# An antibody Fv against the Bullifex DUF2200 domain-containing protein

A helical asparagine stands out in this site on the DUF2200 domain-containing protein from Bullifex. The starting antibody's heavy chain gathers around it, while the light chain reaches a nearby stretch bearing a glutamate, an arginine and a tyrosine. All structures and binding effects described here are computed, and none has been measured.

Target sequence: MDMEKLFNFKLSKIYPLLVAKAQKKNRSEEEVIACIIWLTGYDEEKIKNILLSDITYKDFFVNAPCMNEKRYLVKGSICGIKIEAIEDPIYKDIRILDKLIDDLAKGKSLEKLLP

Starting Fv: VH: DVQLQESGPSLVKPSQTLSLTCSVTGDTKTVKVLSWIRKFPGNRLEYMGFVNLFDITFYNPSLKSRISITRDTSKNQYYLDLNSVTTEDTATYYCANKSLDYWGQGTLVTVSA VL: DIVLTQSPATLSVTPGNSVSLSCRASQSVYKMLHWYQQKSHESPRLLIKYAKKLESGIPSRFSGSGSGTDFTLSINSVETEDFGMYFCQQGLSSPFTFGGGTKLEIK

Predicted complex (target, then binder):
């Protein structure tokens, strides 16, 4: 809820929640990882290694090797927040990931989600 | 407050490797991703690449395989190596954080026979 | 690579007058456009992030506007310390790129 609190959560605590949301709707952990790779440019091996660390959610995005230039094509609302209205760029990137996982859980194919 | 300082040779011969060090002092935790940028004669700026906390790098494709950016966490130092230099690599070299709001003072490197 | 074109290349102004500097991107960078000042023998100094967010310690006579492909840096009532080079930079995609600069000089 509070942006500062969200930034300081460990990625290792957030990641299982993203996976659980997808798995509840019969989507796989591999599909969640695909969304993260597309958004951030980390590869799967690096994501798995980083999850063993104490990195904060903010620093995961700060350290991203290549944020996808098409990420701002992701539009709409998540948790009552309109993504395009978000000013803070890290918070926007976090909510873009939330939106990708929400759409994954709603049945959208990776091909449509990750242009 | 954080301070960034570039150091290394001011003159390099063609075909050699240009090697620079960026030393980070003060609040060193502020610098999580370290970038290298250069400014050519004529005021053209080029983003060269970065290294992050996990030793993951990004290199500008214009530099291809000539560039290497590394770090030594125990010394709070970051390193730029640029191989096979030509006179076209003459520039002022800067280190900076990823968001480019903390810059070193810059160091002029001249590539000349 | 995203090309940033700055105009004019040189802008002569009498202190006290106001100016606008232009930056045009070859494709939309949304609001991921930043402005820097560089004075002689100094490193670049960040003035404006995300098209219009004024950085801490930067005088309020500086402002930024635009989104997409067309961006403007404005300086109200130019002061003598404002003379120097101004660069725009896109932060949307790697490699980050810079404009060619506008030299602001005394008339």

Antibody residues carry H: or L: for the heavy or light chain, and target residues have no prefix. Numbering is sequential along each chain. Each mutant is compared with its parent, the best design so far.

## The light chain at Y72 and C66

L:Y30L makes a much poorer predicted binder. In the parent, this CDR-L1 tyrosine rests against Y72 in a target helix; with leucine, the complex cannot be modelled reliably. The loss of contact between two aromatic rings is a plausible cause, and the tyrosine stays.

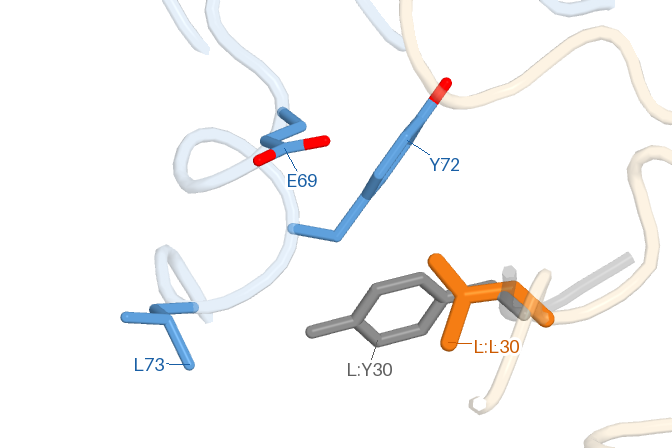
L:Y30L beside E69, Y72 and L73, with the old side chain in gray, the new one in orange and target residues in blue. Each close-up shows one of several predicted models, with close polar atoms joined by dashes; a bond that most other predictions lack is treated as absent in the text.

With L:S94P, predicted affinity increases. The CDR-L3 serine only grazes P65, whereas proline sits against C66 in the same target loop. Its nonpolar ring may fit there better while stiffening CDR-L3, apparently outweighing a lost hydrogen bond from H:K98 to the A64 backbone. This mutant becomes the parent.

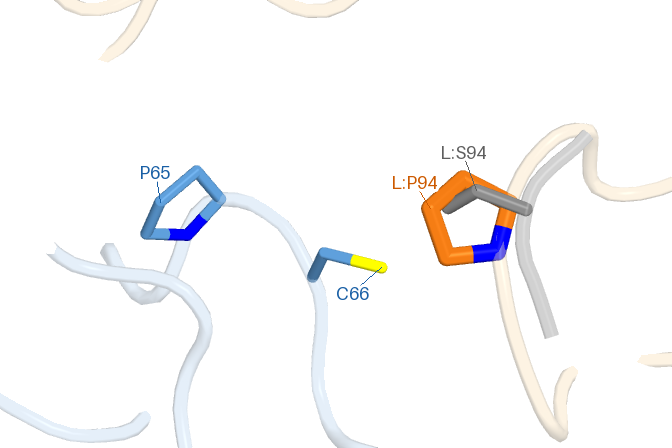
L:S94P with target residues P65 and C66.

## CDR-H2 at N63

H:L53H weakens the modelled interaction sharply. The parent's leucine lies against N63, the central asparagine, and hydrogen bonds to it through its own backbone. Histidine could in principle keep that bond, but the mutant has no dependable placement on the target. Its rigid ring may fit this space badly.

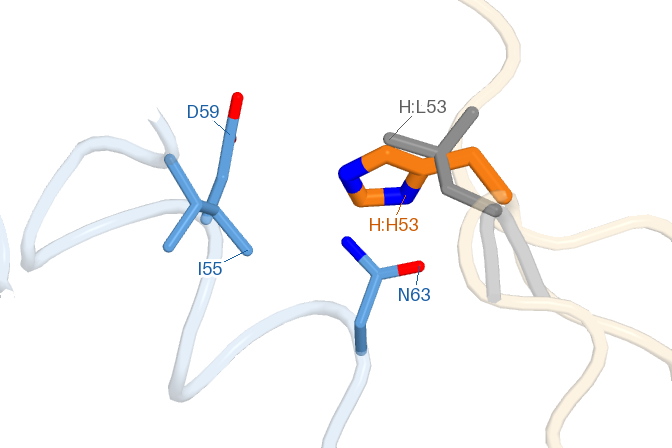
H:L53H laid onto the parent's pose, near I55, D59 and N63.

Predicted affinity also decreases greatly with H:L53A. The binding arrangement is again uncertain, but a methyl group is unlikely to crowd anything. More probably, the position needs enough side chain to cover N63 in addition to the backbone bond. Leucine is retained.

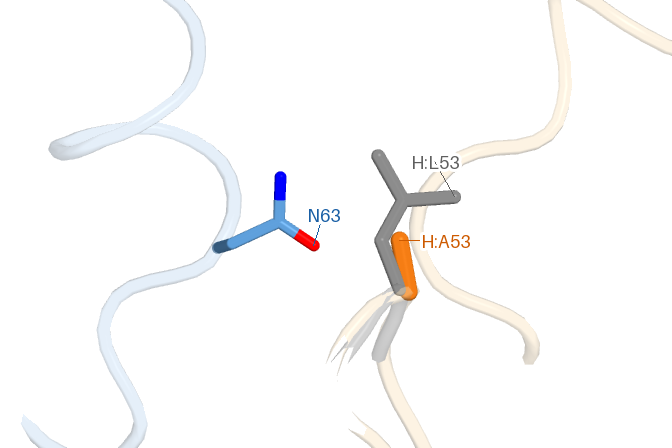
H:L53A laid onto the parent's pose, next to N63.

## The light chain along E69 and Y72

L:Y30M is a far poorer predicted binder. No trustworthy pose emerges to show what replaces the tyrosine's contact with Y72. Methionine is flexible and hydrophobic, so its failure alongside leucine suggests that nonpolar character alone is insufficient here.

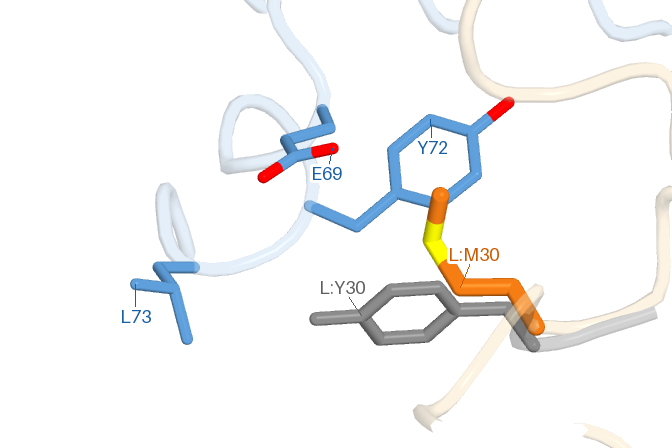
L:Y30M superimposed on the parent's pose, with E69, Y72 and L73.

The modelled interaction gets much weaker with L:L92Y. This CDR-L3 leucine touches both E69 and Y72, and its backbone hydrogen bonds to R71. The mutant cannot be placed with confidence; one inference is that tyrosine is too bulky for the space. The parent is unchanged.

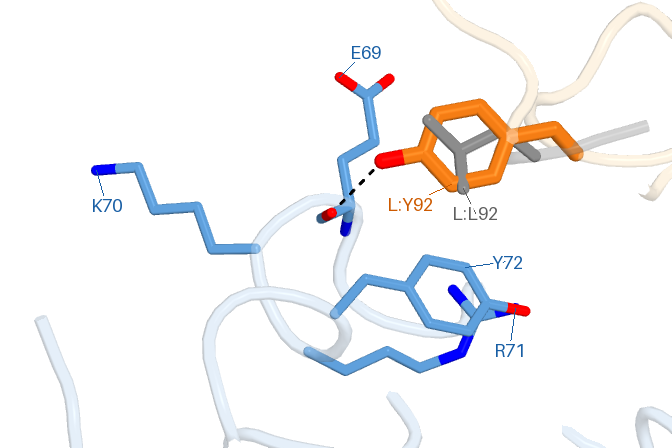
L:L92Y among E69, K70, R71 and Y72.

## The rim near P65

H:F58Y leaves predicted affinity about the same. Either ring at this CDR-H2 position merely brushes P65, so the added hydroxyl seems to have little to gain or disturb. Phenylalanine stays.

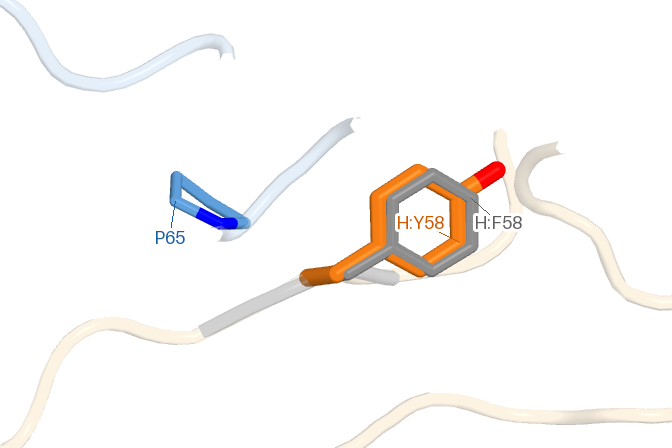
H:F58Y beside the target's P65.

## The light chain around R71

L:M32E gives a better predicted binder. Methionine at this CDR-L1 position contacts P89; glutamate instead forms a salt bridge with R71 and both touches and hydrogen bonds to Y72. Pairing a carboxylate with a positive charge and a hydrogen bond donor probably explains the gain.

Neighbouring contacts shift too. L:Q27 gains a hydrogen bond to E69, while L:L92 loses its backbone bond to R71 and L:S93 no longer rests against E69. The substitution joins L:S94P in the parent.

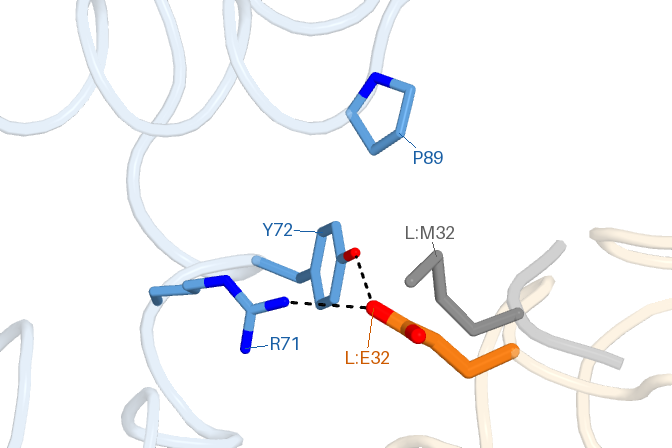
L:M32E with R71, Y72 and P89.

With L:L92I, the modelled interaction is about as strong as before. Isoleucine keeps leucine's contacts with E69 and Y72, although the bond from L:Q27 to E69 disappears. The position seems to accept an aliphatic side chain of the same size far more readily than tyrosine. Leucine remains in the parent.

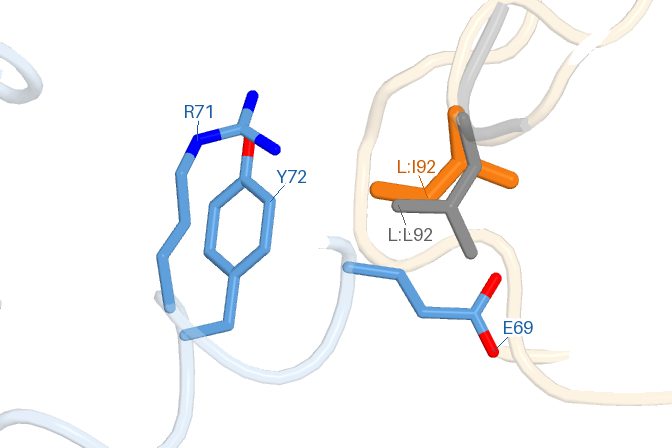
L:L92I alongside E69, R71 and Y72.

## CDR-H2 from N63 to P65

H:N52H causes a large decrease in predicted affinity. The parent's asparagine nestles against N63 and hydrogen bonds to its backbone. Histidine yields no reliable complex, perhaps because its larger ring cannot make the same close approach. It is not carried forward.

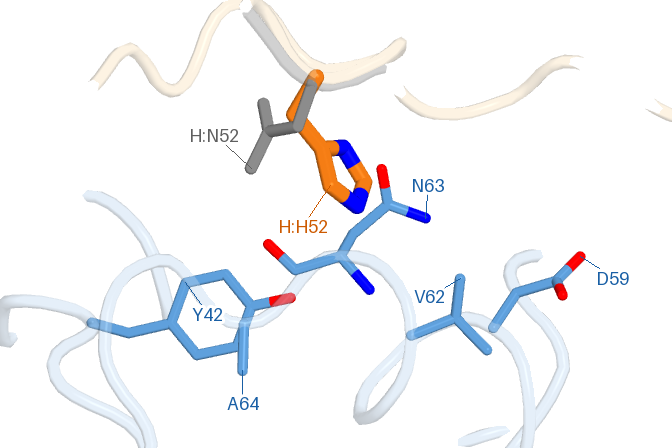
H:N52H laid onto the parent's pose, with Y42, D59, V62, N63 and A64.

H:F50I is a much poorer predicted binder. Phenylalanine lies against P65, which isoleucine scarcely reaches, and H:K98 also loses its packing against V62. Aromatic faces pair well with proline rings, so phenylalanine may help seat the heavy chain on this loop. It is kept.

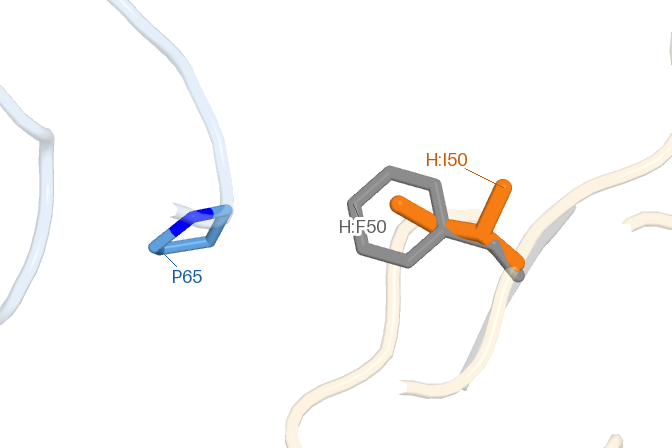
H:F50I next to the target's P65.

## CDR-L1 at Y72

The modelled interaction becomes far weaker with L:Y30R. Arginine still contacts Y72, so the contacts alone do not explain the drop. Taken with leucine and methionine, the result suggests a need for tyrosine's ring, its hydroxyl or both, and the parent keeps it.

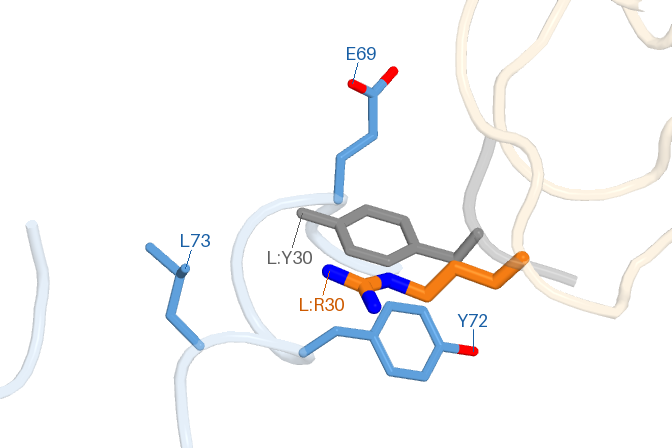
L:Y30R near E69, Y72 and L73.

## CDR-H2 around N63, I50 and I55

Predicted affinity decreases with H:N52S. Serine still touches N63 and hydrogen bonds to it, but asparagine's bond to the target backbone is gone. H:F54 also loses contact with N63, and L:Q27 its bond to E69.

In exchange, L:L92 regains its backbone bond to R71, and L:S93 settles against E69 and bonds to the M67 backbone. These gains do not compensate, which suggests that the precise fit around N63 matters more. Asparagine stays.

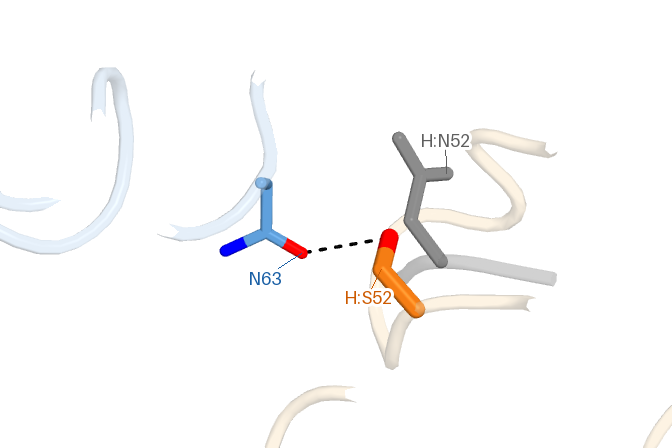
H:N52S with the target's N63.

H:F54L makes a poorer predicted binder. Leucine preserves phenylalanine's contacts with I50, I55 and N63 and its backbone hydrogen bond to K46, and even reaches Y42. However, packing is lost between H:V33 and N63 and between H:K98 and V62. The larger ring may hold the surrounding loops in a better position, and it is retained.

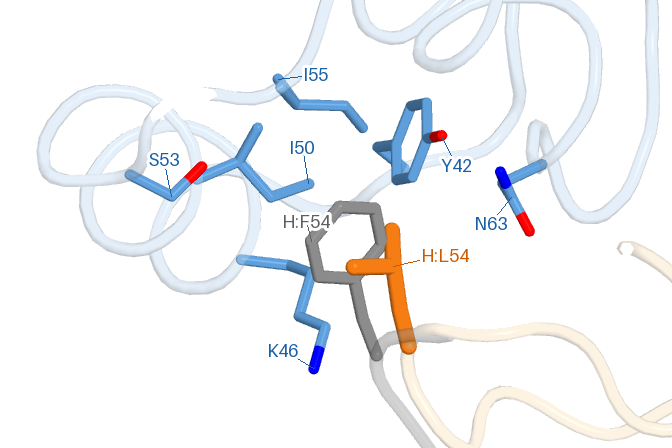
H:F54L among Y42, K46, I50, S53, I55 and N63.

H:L53Q has little effect on predicted affinity. Glutamine keeps leucine's contact and backbone bond with N63 and adds a side-chain hydrogen bond, whose benefit may be offset by the cost of shedding water. Considered with histidine and alanine, it suggests that size and flexibility count for more here than hydrophobicity. The parent keeps leucine.

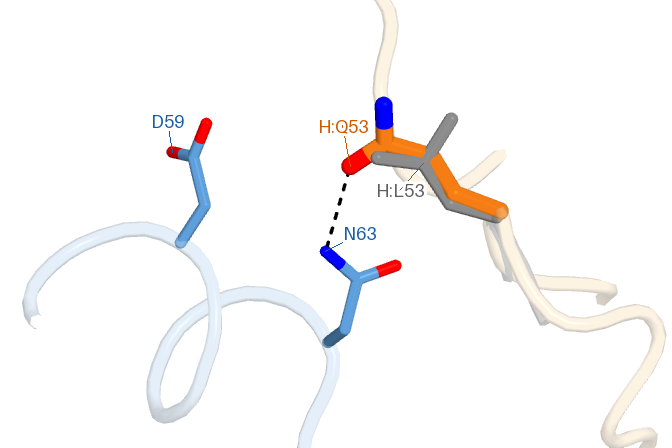
H:L53Q beside D59 and N63.

## The whole interface

The best design is L:S94P + L:M32E. It is a far better predicted binder than the starting Fv, and its interface is modelled with confidence.

Final Fv: VH: DVQLQESGPSLVKPSQTLSLTCSVTGDTKTVKVLSWIRKFPGNRLEYMGFVNLFDITFYNPSLKSRISITRDTSKNQYYLDLNSVTTEDTATYYCANKSLDYWGQGTLVTVSA VL: DIVLTQSPATLSVTPGNSVSLSCRASQSVYKELHWYQQKSHESPRLLIKYAKKLESGIPSRFSGSGSGTDFTLSINSVETEDFGMYFCQQGLSPPFTFGGGTKLEIK

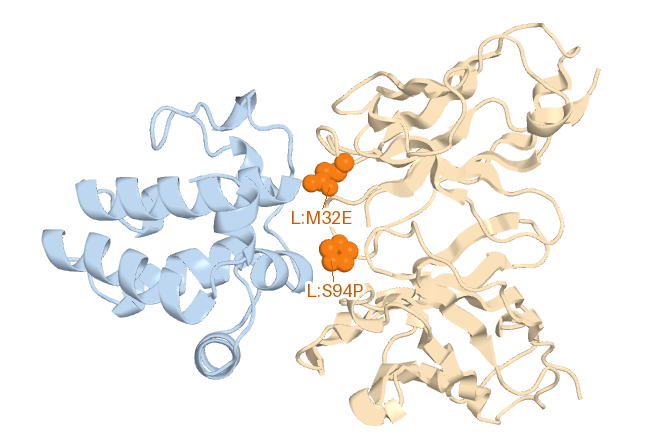
The final complex, with the target in pale blue, the antibody in pale orange and the side chains of L:S94P + L:M32E as orange spheres.

On the heavy chain, the predictions favor preserving the fit around N63: asparagine at H:52, a medium-sized flexible side chain such as leucine or glutamine at H:53, and phenylalanine at H:50 against P65 and at H:54 against I50 and I55. H:58 accepts phenylalanine or tyrosine. The salt bridge from H:K32 to D59 and the contacts of H:V33, H:I56, H:K98 and L:Y50 also belong to the modelled interface, although no substitution tests them.

On the light chain, they favor tyrosine at L:30 against Y72, glutamate at L:32 to engage R71 and Y72, leucine or isoleucine at L:92, and proline at L:94 against C66. They argue against exchanging the aromatics at L:30, H:50 and H:54 for open-chain residues, introducing rings at H:52, H:53 or L:92, and shortening H:52 or H:53 where they meet N63.